Substitutions in a minibinder against a bacterial SMI1/KNR4 family protein

This site on a bacterial SMI1/KNR4 family protein poses a mixed chemical problem. A strand offers backbone groups that need hydrogen-bond partners, while the surrounding surface presents aromatic and aliphatic side chains bordered by polar ones. A 90-residue minibinder has to accommodate all of these in one pose. Every structure and binding effect described here is a computed prediction, and nothing has been measured.

Target sequence: MPFAQTGAGDHYCFFASGQHDGEMPVVLLWHDQDEARYLAKNLQDFIFHMLLNSMADQDTYNEVSDGEFREQLEKTMLTHARYLTPEQAQVLQTLLSRDIIDYEVALPKGRREAHRGLLTDTELASLRDELIPYDKFDHCFAYSTAS

Starting binder: SEEIRERAQEFLRVSERLEELRRRGEVRSAEDAARVIQEEFGLSPEEFMDLMMVFNNHPEEVEVDSPDPFVFFTFILAILFPFLFFHFFQ

Predicted starting complex, target first:
């Protein structure tokens, strides 16, 4: 298993020169395209978004039962809630009380994929936009890696 | 403050060391990264996460000696979210 391939060889980074109002953005660097993509305005919001993503998708945890899924999420909340705002933590705690549901995600070329989680991808997007709004979210920019 | 700057600089030193070891093939997993953080820097995962939060919240207190505008934390993500590790290292 190649360690140097973090996903598709992409890297999560702080963009140190990108912002200065007390917030340093989190970006995803695509190693083969000289592009970066904004993911969050700061680390706190990034952690919230990552936790929200894991609650929406049981397949985040390879082949776990519903009970194991909840247990893993509860453990992660115990270790990470202190990095979140009280509002962020409360939203995630409320989601943990829900029943796990089945839903479908639309994929390119008319395909649909079955998912299980505590919320849908649509609700995830709504919560992200409400609780961690970020004008630059998902915007790409070019950068030079000239050494 | 001086304490905030020192903590942010410590995070940067750890991050730069981990990236150096990754490029040399000496750190190849989240377990390797956690071992370096503990053995070379004497930090628990929680202490290191606290440093990372300080760094991220106080960019004005950090002098970066390199022209590289990015501080990599990919390996740290696996420490933060160990059950997501499988999806990041396929």
């Amino acid at each position: 298993m190649p360690f140097a391939q973090t996903g598709a060889g992409d890297h999560y980074c702080f963009f140190a020169s990108g912002q200065h109002d007390g917030e340093m953005p989190v970006v995803l660097l695509w190693h083969d395209q000289d592009e970066a993509r904004y993911l969050a305005k700061n680390l706190q919001d990034f952690i919230f978004h990552m936790l929200l993503n894991s609650m929406a998708d049981q397949d985040t945890y390879n082949e776990v039962s519903d009970g194991e899924f909840r247990e893993q999420l509860e453990k992660t909340m115990l270790t990470h809630a202190r990095y979140l705002t009280p509002e962020q933590a409360q939203v995630l705690q409320t989601l943990l009380s829900r029943d796990i549901i089945d839903y479908e995600v639309a994929l390119p070329k008319g395909r649909r994929e079955a998912h299980r989680g505590l919320l849908t991808d649509t609700e995830l997007a709504s919560l992200r936009d409400e609780l961690i709004p970020y004008d630059k979210f998902d915007h790409c920019f070019a950068y030079s890696t000239a050494s | 403050s001086e304490e905030i700057r020192e903590r942010a600089q410590e995070f940067l030193r750890v991050s730069e060391r981990l990236e150096e070891l990754r490029r040399r093939g000496e750190v190849r997993s989240a377990e390797d990264a956690a071992r370096v953080i503990q053995e070379e820097f004497g930090l628990s995962p929680e202490e290191f996460m606290d440093l990372m939060m300080v760094f991220n919240n106080h960019p004005e207190e950090v002098e970066v000696d390199s022209p590289d505008p990015f501080v990599f934390f990919t390996f740290i993500l696996a420490i933060l979210f160990p059950f997501l590790f499988f999806h990041f290292f396929q």

Each step makes substitutions in the parent sequence, meaning the best binder so far, and is compared with it.

Step 1. With V71I/F72S, computed binding goes up. In the binder's strand, Ile71 keeps valine's backbone hydrogen bond and packing with target Phe14. Binder Phe72 lies against target His11, Cys13 and Leu29, whereas serine only grazes the target strand. Next door, binder Phe73 gains contact with target Leu43, so the smaller residue may let its neighbour settle better, although either substitution could be responsible. Both are carried forward.

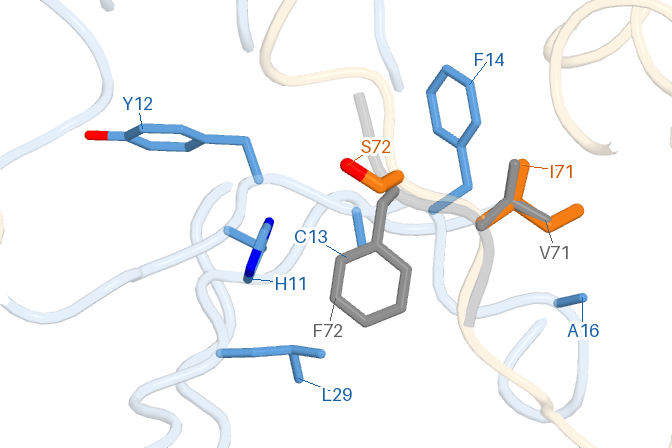
V71I/F72S beside target His11, Cys13, Phe14 and Leu29, with old side chains gray, new ones orange and target residues blue. Dashes in these pictures mark polar contacts in a single prediction; the description keeps to bonds found in a majority of the models.

Step 2. F73Y/F89N sends computed binding down. Binder Phe73 sits among target Tyr12, Cys13, Phe14, Val26, Leu43 and Phe46. Tyrosine keeps the backbone hydrogen bond to Tyr12 but packs only against Phe14, and the pose shifts; its hydroxyl probably suits this nonpolar pocket poorly. In the binder's tail, Asn89 also gives up phenylalanine's packing against target Tyr12 and Phe46. The parent sequence stands.

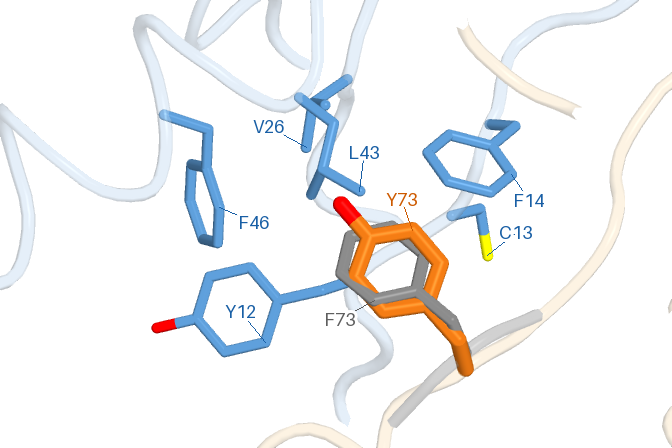
F73Y among target Tyr12, Phe14, Val26, Leu43 and Phe46.

Step 3. Computed binding goes down with R22V/F55I/N56V. Asn56, in the binder's third helix, hydrogen-bonds to the backbone of target Met24 and Leu43. Valine retains the nonpolar packing but cannot form those bonds, a likely cost. Binder Ile55 still meets target Phe14 and Met24, and Val22 loses only arginine's faint touch on target His11. None is kept.

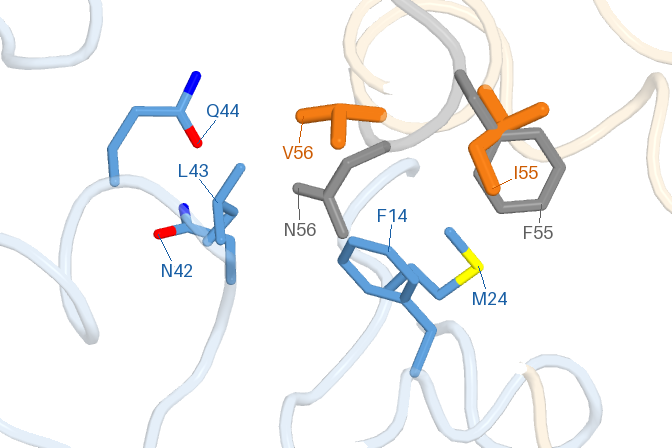
N56V and F55I near target Phe14, Met24 and Leu43.

Step 4. For D50V/F81K/F89V, computed binding goes down sharply. Binder Val50 forfeits aspartate's salt bridge to target Arg82 and hydrogen bond to Tyr83. Binder Lys81 stays near target Thr76 and His80 but leaves Met50 and Leu51, nonpolar partners that presumably suit a ring better than a charge. Binder Val89 loses its hold on the target too, so the drop has several possible sources. The set is discarded.

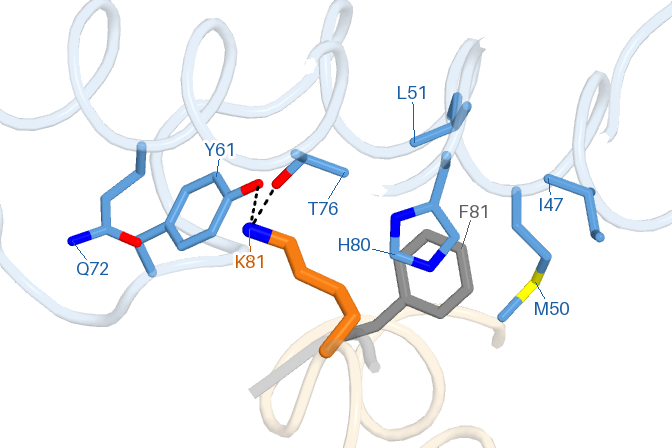
F81K near target Met50, Leu51, Thr76 and His80.

Step 5. A30P/V64G/F86K makes computed binding go up. Binder position 30, in the second helix, has no stable target contact before or after, and Gly64 loses a marginal one with target Ala16. Binder Lys86 brushes target Val64, replacing a phenylalanine that had no steady partner. These contacts do not explain the gain, which may be indirect: binder Pro69 acquires a backbone hydrogen bond with target Ser17, and binder Phe81 and Phe83 reach target Ile47 and Phe69, respectively. All three substitutions join the parent sequence.

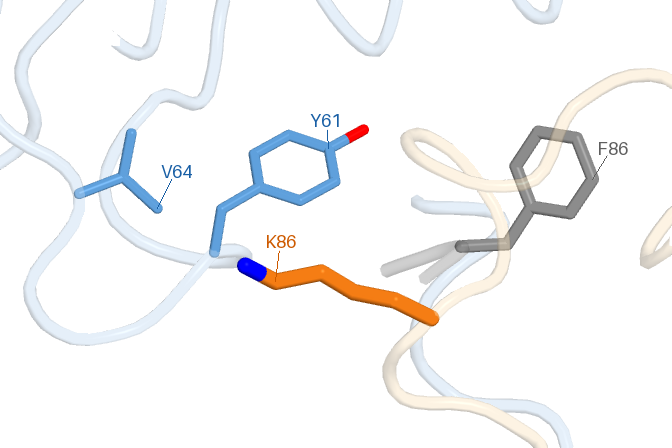
F86K near target Tyr61 and Val64, with the old binder laid onto the new pose.

Step 6. With M49I/M52F, computed binding goes down. In the binder's third helix, Met49 packs against target Ile47 and Tyr83, while the shorter, branched isoleucine hardly reaches Tyr83. Binder Phe52 keeps methionine's partners, target Phe14 and Leu43, but binder Asn56 loses its bond to the target Met24 backbone. Flexible methionines may fit this face better, and both stay.

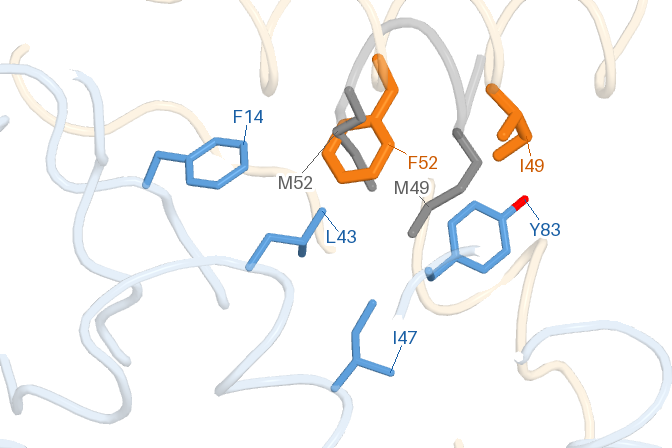
M52F and M49I against target Phe14, Leu43, Ile47 and Tyr83.

Step 7. Computed binding goes down for F55I/E63I/F85V. Binder Ile55 keeps target Met24 but here loses Phe14, and in the tail Val85 gives up phenylalanine's packing against target Tyr12 and Met50. Binder Ile63 makes firmer contact with target Gln19 than glutamate does, apparently too little to offset the loss of the rings. The variant is dropped.

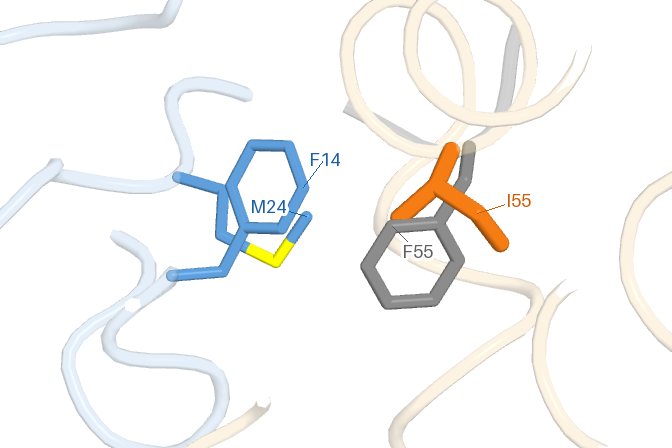
F55I beside target Phe14 and Met24.

Step 8. I71M/F73E takes computed binding a long way down. Both binder positions lose all stable target contact, including their backbone hydrogen bonds to target Phe14 and Tyr12, and the pose shifts. Burying a carboxylate in the nonpolar pocket that holds binder Phe73 would be costly, which plausibly explains the loss of strand pairing. Neither is retained.

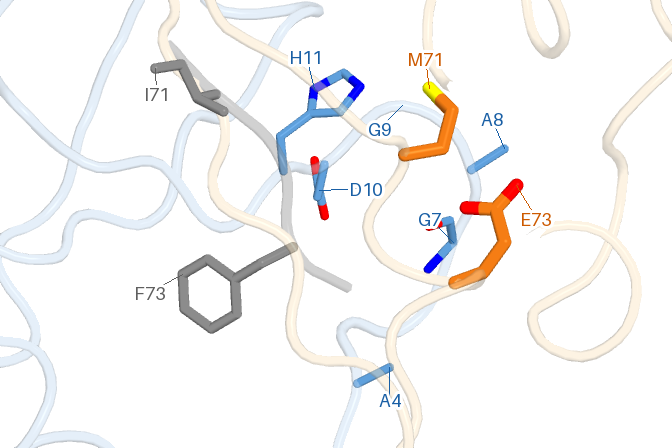
F73E and I71M with target Ala4, Asp10 and His11, the old binder laid onto the new pose.

Step 9. Under R22K/I71M, computed binding goes down. This time binder Met71 preserves both the backbone bond and the packing with target Phe14, suggesting that Glu73 drives the larger disruption in step 8. Binder Lys22 loses arginine's contact with target His11, and the bond between binder Pro69 and target Ser17 disappears. Either loss could matter, and the parent sequence is unchanged.

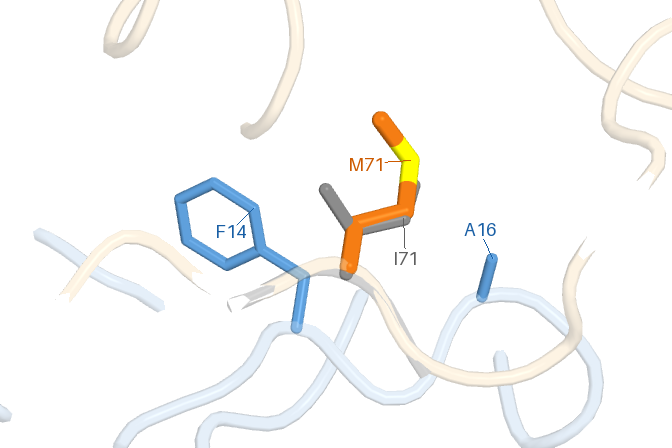
I71M beside target Phe14 and Ala16.

Step 10. With F55T/L84M, computed binding goes down steeply. The small, polar Thr55 of the binder only skims target Met24 and leaves Phe14, probably uncovering hydrophobic surface that phenylalanine shields. In the binder's tail, Met84 keeps target Met50 and Ser54 but trades Leu51 for Thr60, while neighbouring Phe83 loses target Phe69 and Leu73. The pair is rejected.

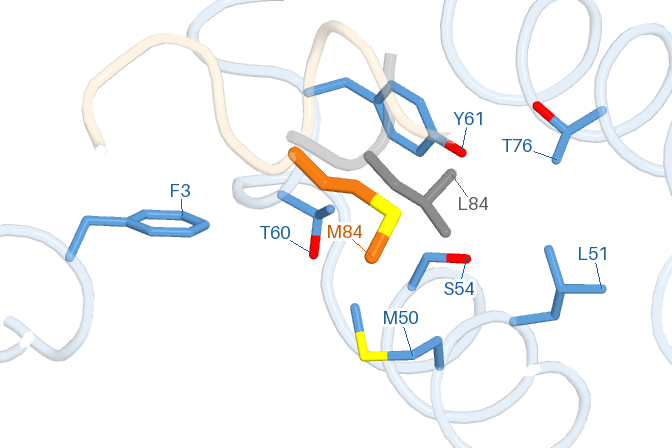
L84M among target Met50, Leu51, Ser54 and Thr60.

Step 11. Computed binding goes far down with F70A/F83Y. Phe70, in the binder's strand, fills a pocket of target Cys13, Phe15, Val27, Leu29, Phe141 and Tyr143. Alanine reaches only Cys13 and Tyr143, likely leaving a cavity. Binder Tyr83 holds target Tyr61 and Gln72 but loses the nonpolar Phe69 and Leu73, perhaps because of its hydroxyl. Both phenylalanines remain.

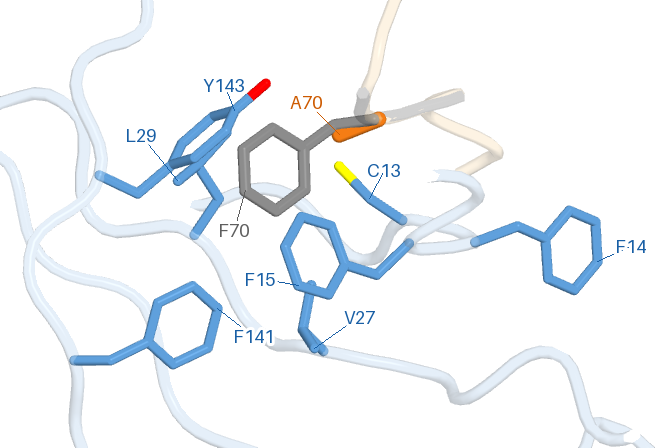
F70A among target Cys13, Phe15, Val27, Leu29, Phe141 and Tyr143.

Step 12. For F70Y/F73H, computed binding goes down by a wide margin. Binder Tyr70 keeps target Phe15, Leu29 and Tyr143 but loses Cys13, Val27 and Phe141. Binder His73, like tyrosine in step 2, keeps its backbone bond to target Tyr12 yet packs only against Phe14. An aromatic ring seems insufficient in these pockets when it carries polar atoms. Neither substitution is adopted.

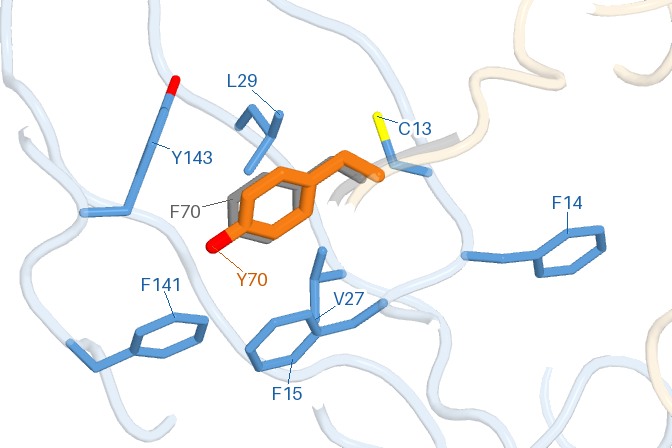
F70Y among target Cys13, Phe15, Val27, Leu29, Phe141 and Tyr143.

Step 13. P69Y/I71V/S72F brings computed binding down. Binder Tyr69 keeps proline's backbone bonds with target Ala16 and Ser17 and adds packing on Ala16, while Val71 still pairs with target Phe14. Binder Phe72 regains target Cys13 and Leu29 but cannot make the hydrogen bond that Ser72 now forms with His11. The pose shifts and binder Phe73 loses target Leu43, reversing the contact gained in step 1. The parent sequence holds.

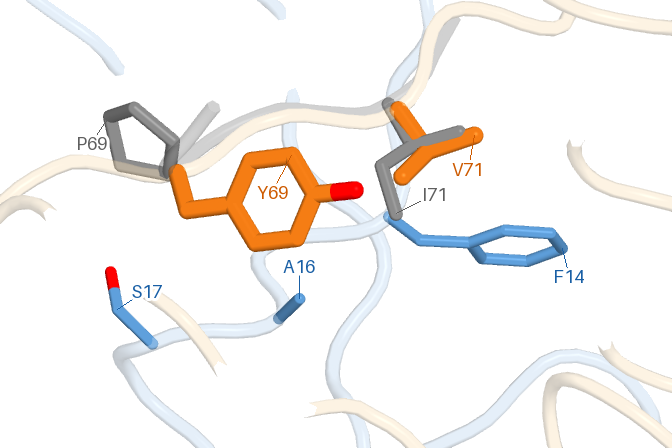
P69Y and I71V beside target Phe14, Ala16 and Ser17.

Step 14. With E46F/N56D/L77N, computed binding goes down heavily. Binder Asp56 keeps a hydrogen bond to the target Leu43 backbone but loses the one to Met24, as expected if that bond needs asparagine's amide as a donor. In the binder's fourth helix, polar Asn77 gives up most of leucine's packing against target Tyr12 and Phe46. Binder Phe46 finds target Thr79 and His80, where glutamate only grazes Arg82 and Tyr83, but the set as a whole loses and is dropped.

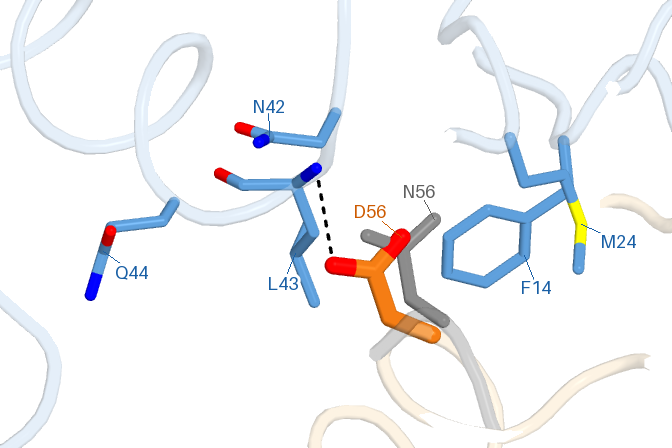
N56D near target Phe14, Met24, Asn42 and Leu43.

Step 15. Computed binding goes down strongly for R22T/N56V/E60Y. Binder Val56 again lacks the hydrogen bonds to the target backbone and now packs only against target Phe14. Binder Thr22 loses target His11, and Tyr60 touches target Gln19 as lightly as glutamate does. The result fits a need for the amide at position 56, although both valine variants also remove binder Arg22. None is carried forward.

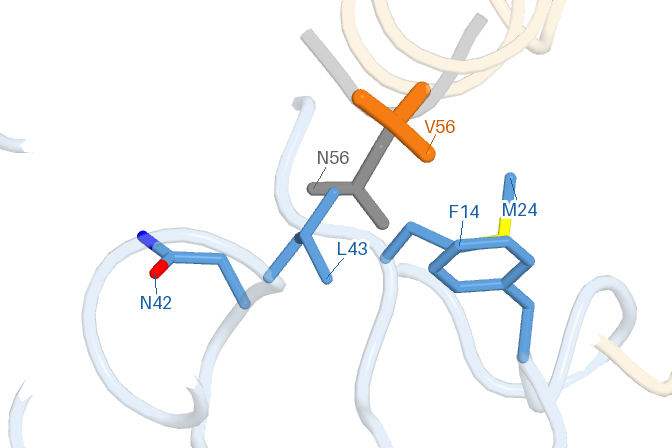
N56V near target Phe14, Met24, Asn42 and Leu43.

Step 16. P59L/F85M drives computed binding far down. Pro59, in a binder loop, nestles against target Gln19, Gly22, Glu23 and Met24, whereas leucine keeps only Gln19 and Met24. Proline's compact, rigid ring may match this target loop more closely. Binder Met85 retains target Tyr12 but loses Met50, which could add to the cost. Both are discarded.

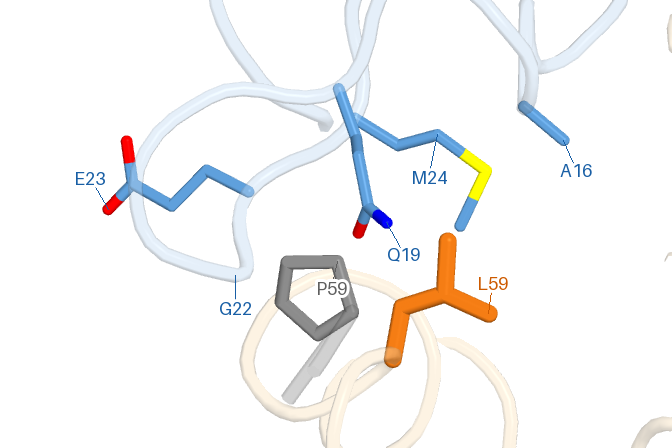
P59L against target Gln19, Gly22, Glu23 and Met24.

Step 17. With D50Q/M53Y/P69W, computed binding goes down. Neutral Gln50 of the binder packs against target Tyr83 but cannot keep the salt bridge to Arg82. Binder Tyr53 adds contact with target Gln44 and a hydrogen bond to the Tyr83 backbone, and binder Trp69 adds packing on target Ala16. These additions apparently fail to repay the lost charge pair or binder Ile71's lost packing on target Phe14. The parent sequence stays.

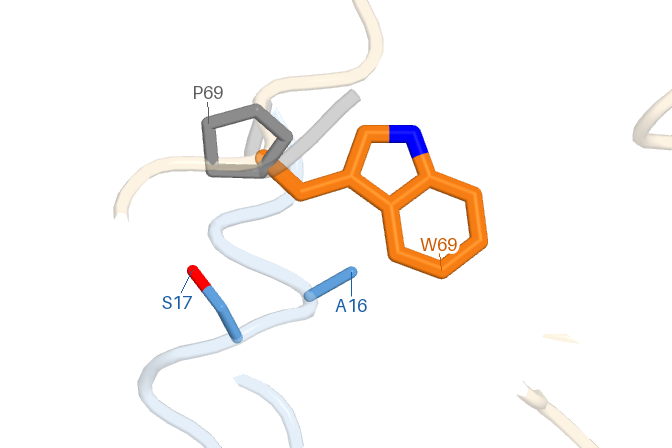
P69W beside target Ala16 and Ser17.

Step 18. Computed binding goes down markedly with I71V/S72F/F85L. As in step 13, binder Val71 keeps its pairing with target Phe14, Phe72 exchanges the hydrogen bond to target His11 for packing, and binder Phe73 loses target Leu43. Binder Leu85 also lets go of target Tyr12 and Met50, which may explain why this drop is larger. The set is not kept.

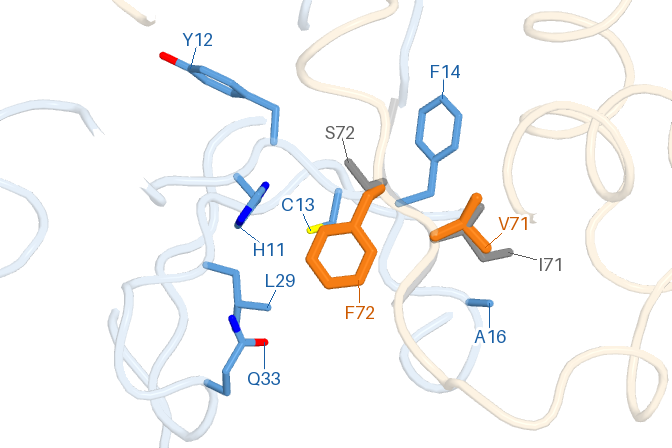
I71V/S72F beside target His11, Cys13, Phe14 and Leu29.

Step 19. For F11Y/F81K/H87F, computed binding goes down sharply. Tyr11, in the binder's first helix, still packs against target Phe14, and binder Phe87 exchanges histidine's contact with target Thr60 for Tyr12 and Met50. Binder Lys81 loses all of phenylalanine's packing against target Ile47, Met50, Thr76 and His80. Lysine here also accompanies the large drop in step 4, making it the likeliest cause. The variant is rejected.

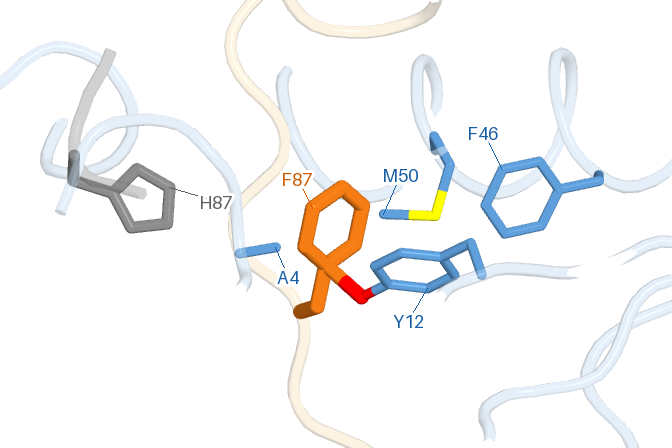
H87F near target Tyr12, Phe46 and Met50, with the old binder laid onto the new pose.

The best design is the one from step 5, carrying A30P/V64G/V71I/F72S/F86K. Its computed binding is far above that of the starting binder, and its interface is predicted with confidence.

Final binder: SEEIRERAQEFLRVSERLEELRRRGEVRSPEDAARVIQEEFGLSPEEFMDLMMVFNNHPEEVEGDSPDPFISFTFILAILFPFLFKHFFQ

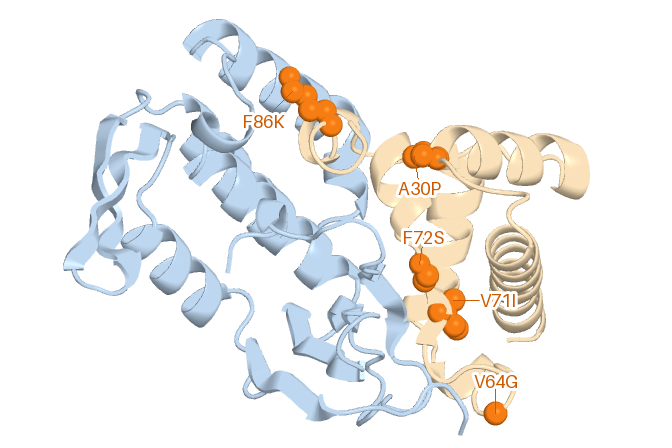
The final complex, with the target pale blue, the binder pale orange and side chains that differ from the start shown as orange spheres.

Because every substitution is tested alongside others, preferences at single positions are inferences. The predictions favor a binder whose residues 69 to 74 hydrogen-bond along the target backbone from Tyr12 to Ser17. Phenylalanines at binder positions 70 and 73 anchor this segment, one in the pocket around target Phe15, Val27 and Phe141 and the other among Val26, Leu43 and Phe46. Between them, Ile71 with a small, polar Ser72 is favored over valine with phenylalanine.

Around this core, the predictions favor binder Phe55 over target Phe14 and Met24, Met49 and Met52 on the adjoining nonpolar face, and Pro59 against the target loop at Gly22. Binder Leu77, Phe81, Phe83, Leu84 and Phe85 supply hydrophobic cover for target Tyr12 and the helices. The favored polar contacts are specific: an amide at binder position 56 for the target backbone, an acid at 50 for target Arg82, and possibly Arg22 against target His11. The changes to avoid are small, polar or charged residues at the phenylalanine anchors, even tyrosine or histidine, along with lysine at 81 and added bulk that comes at the expense of a hydrogen bond or salt bridge.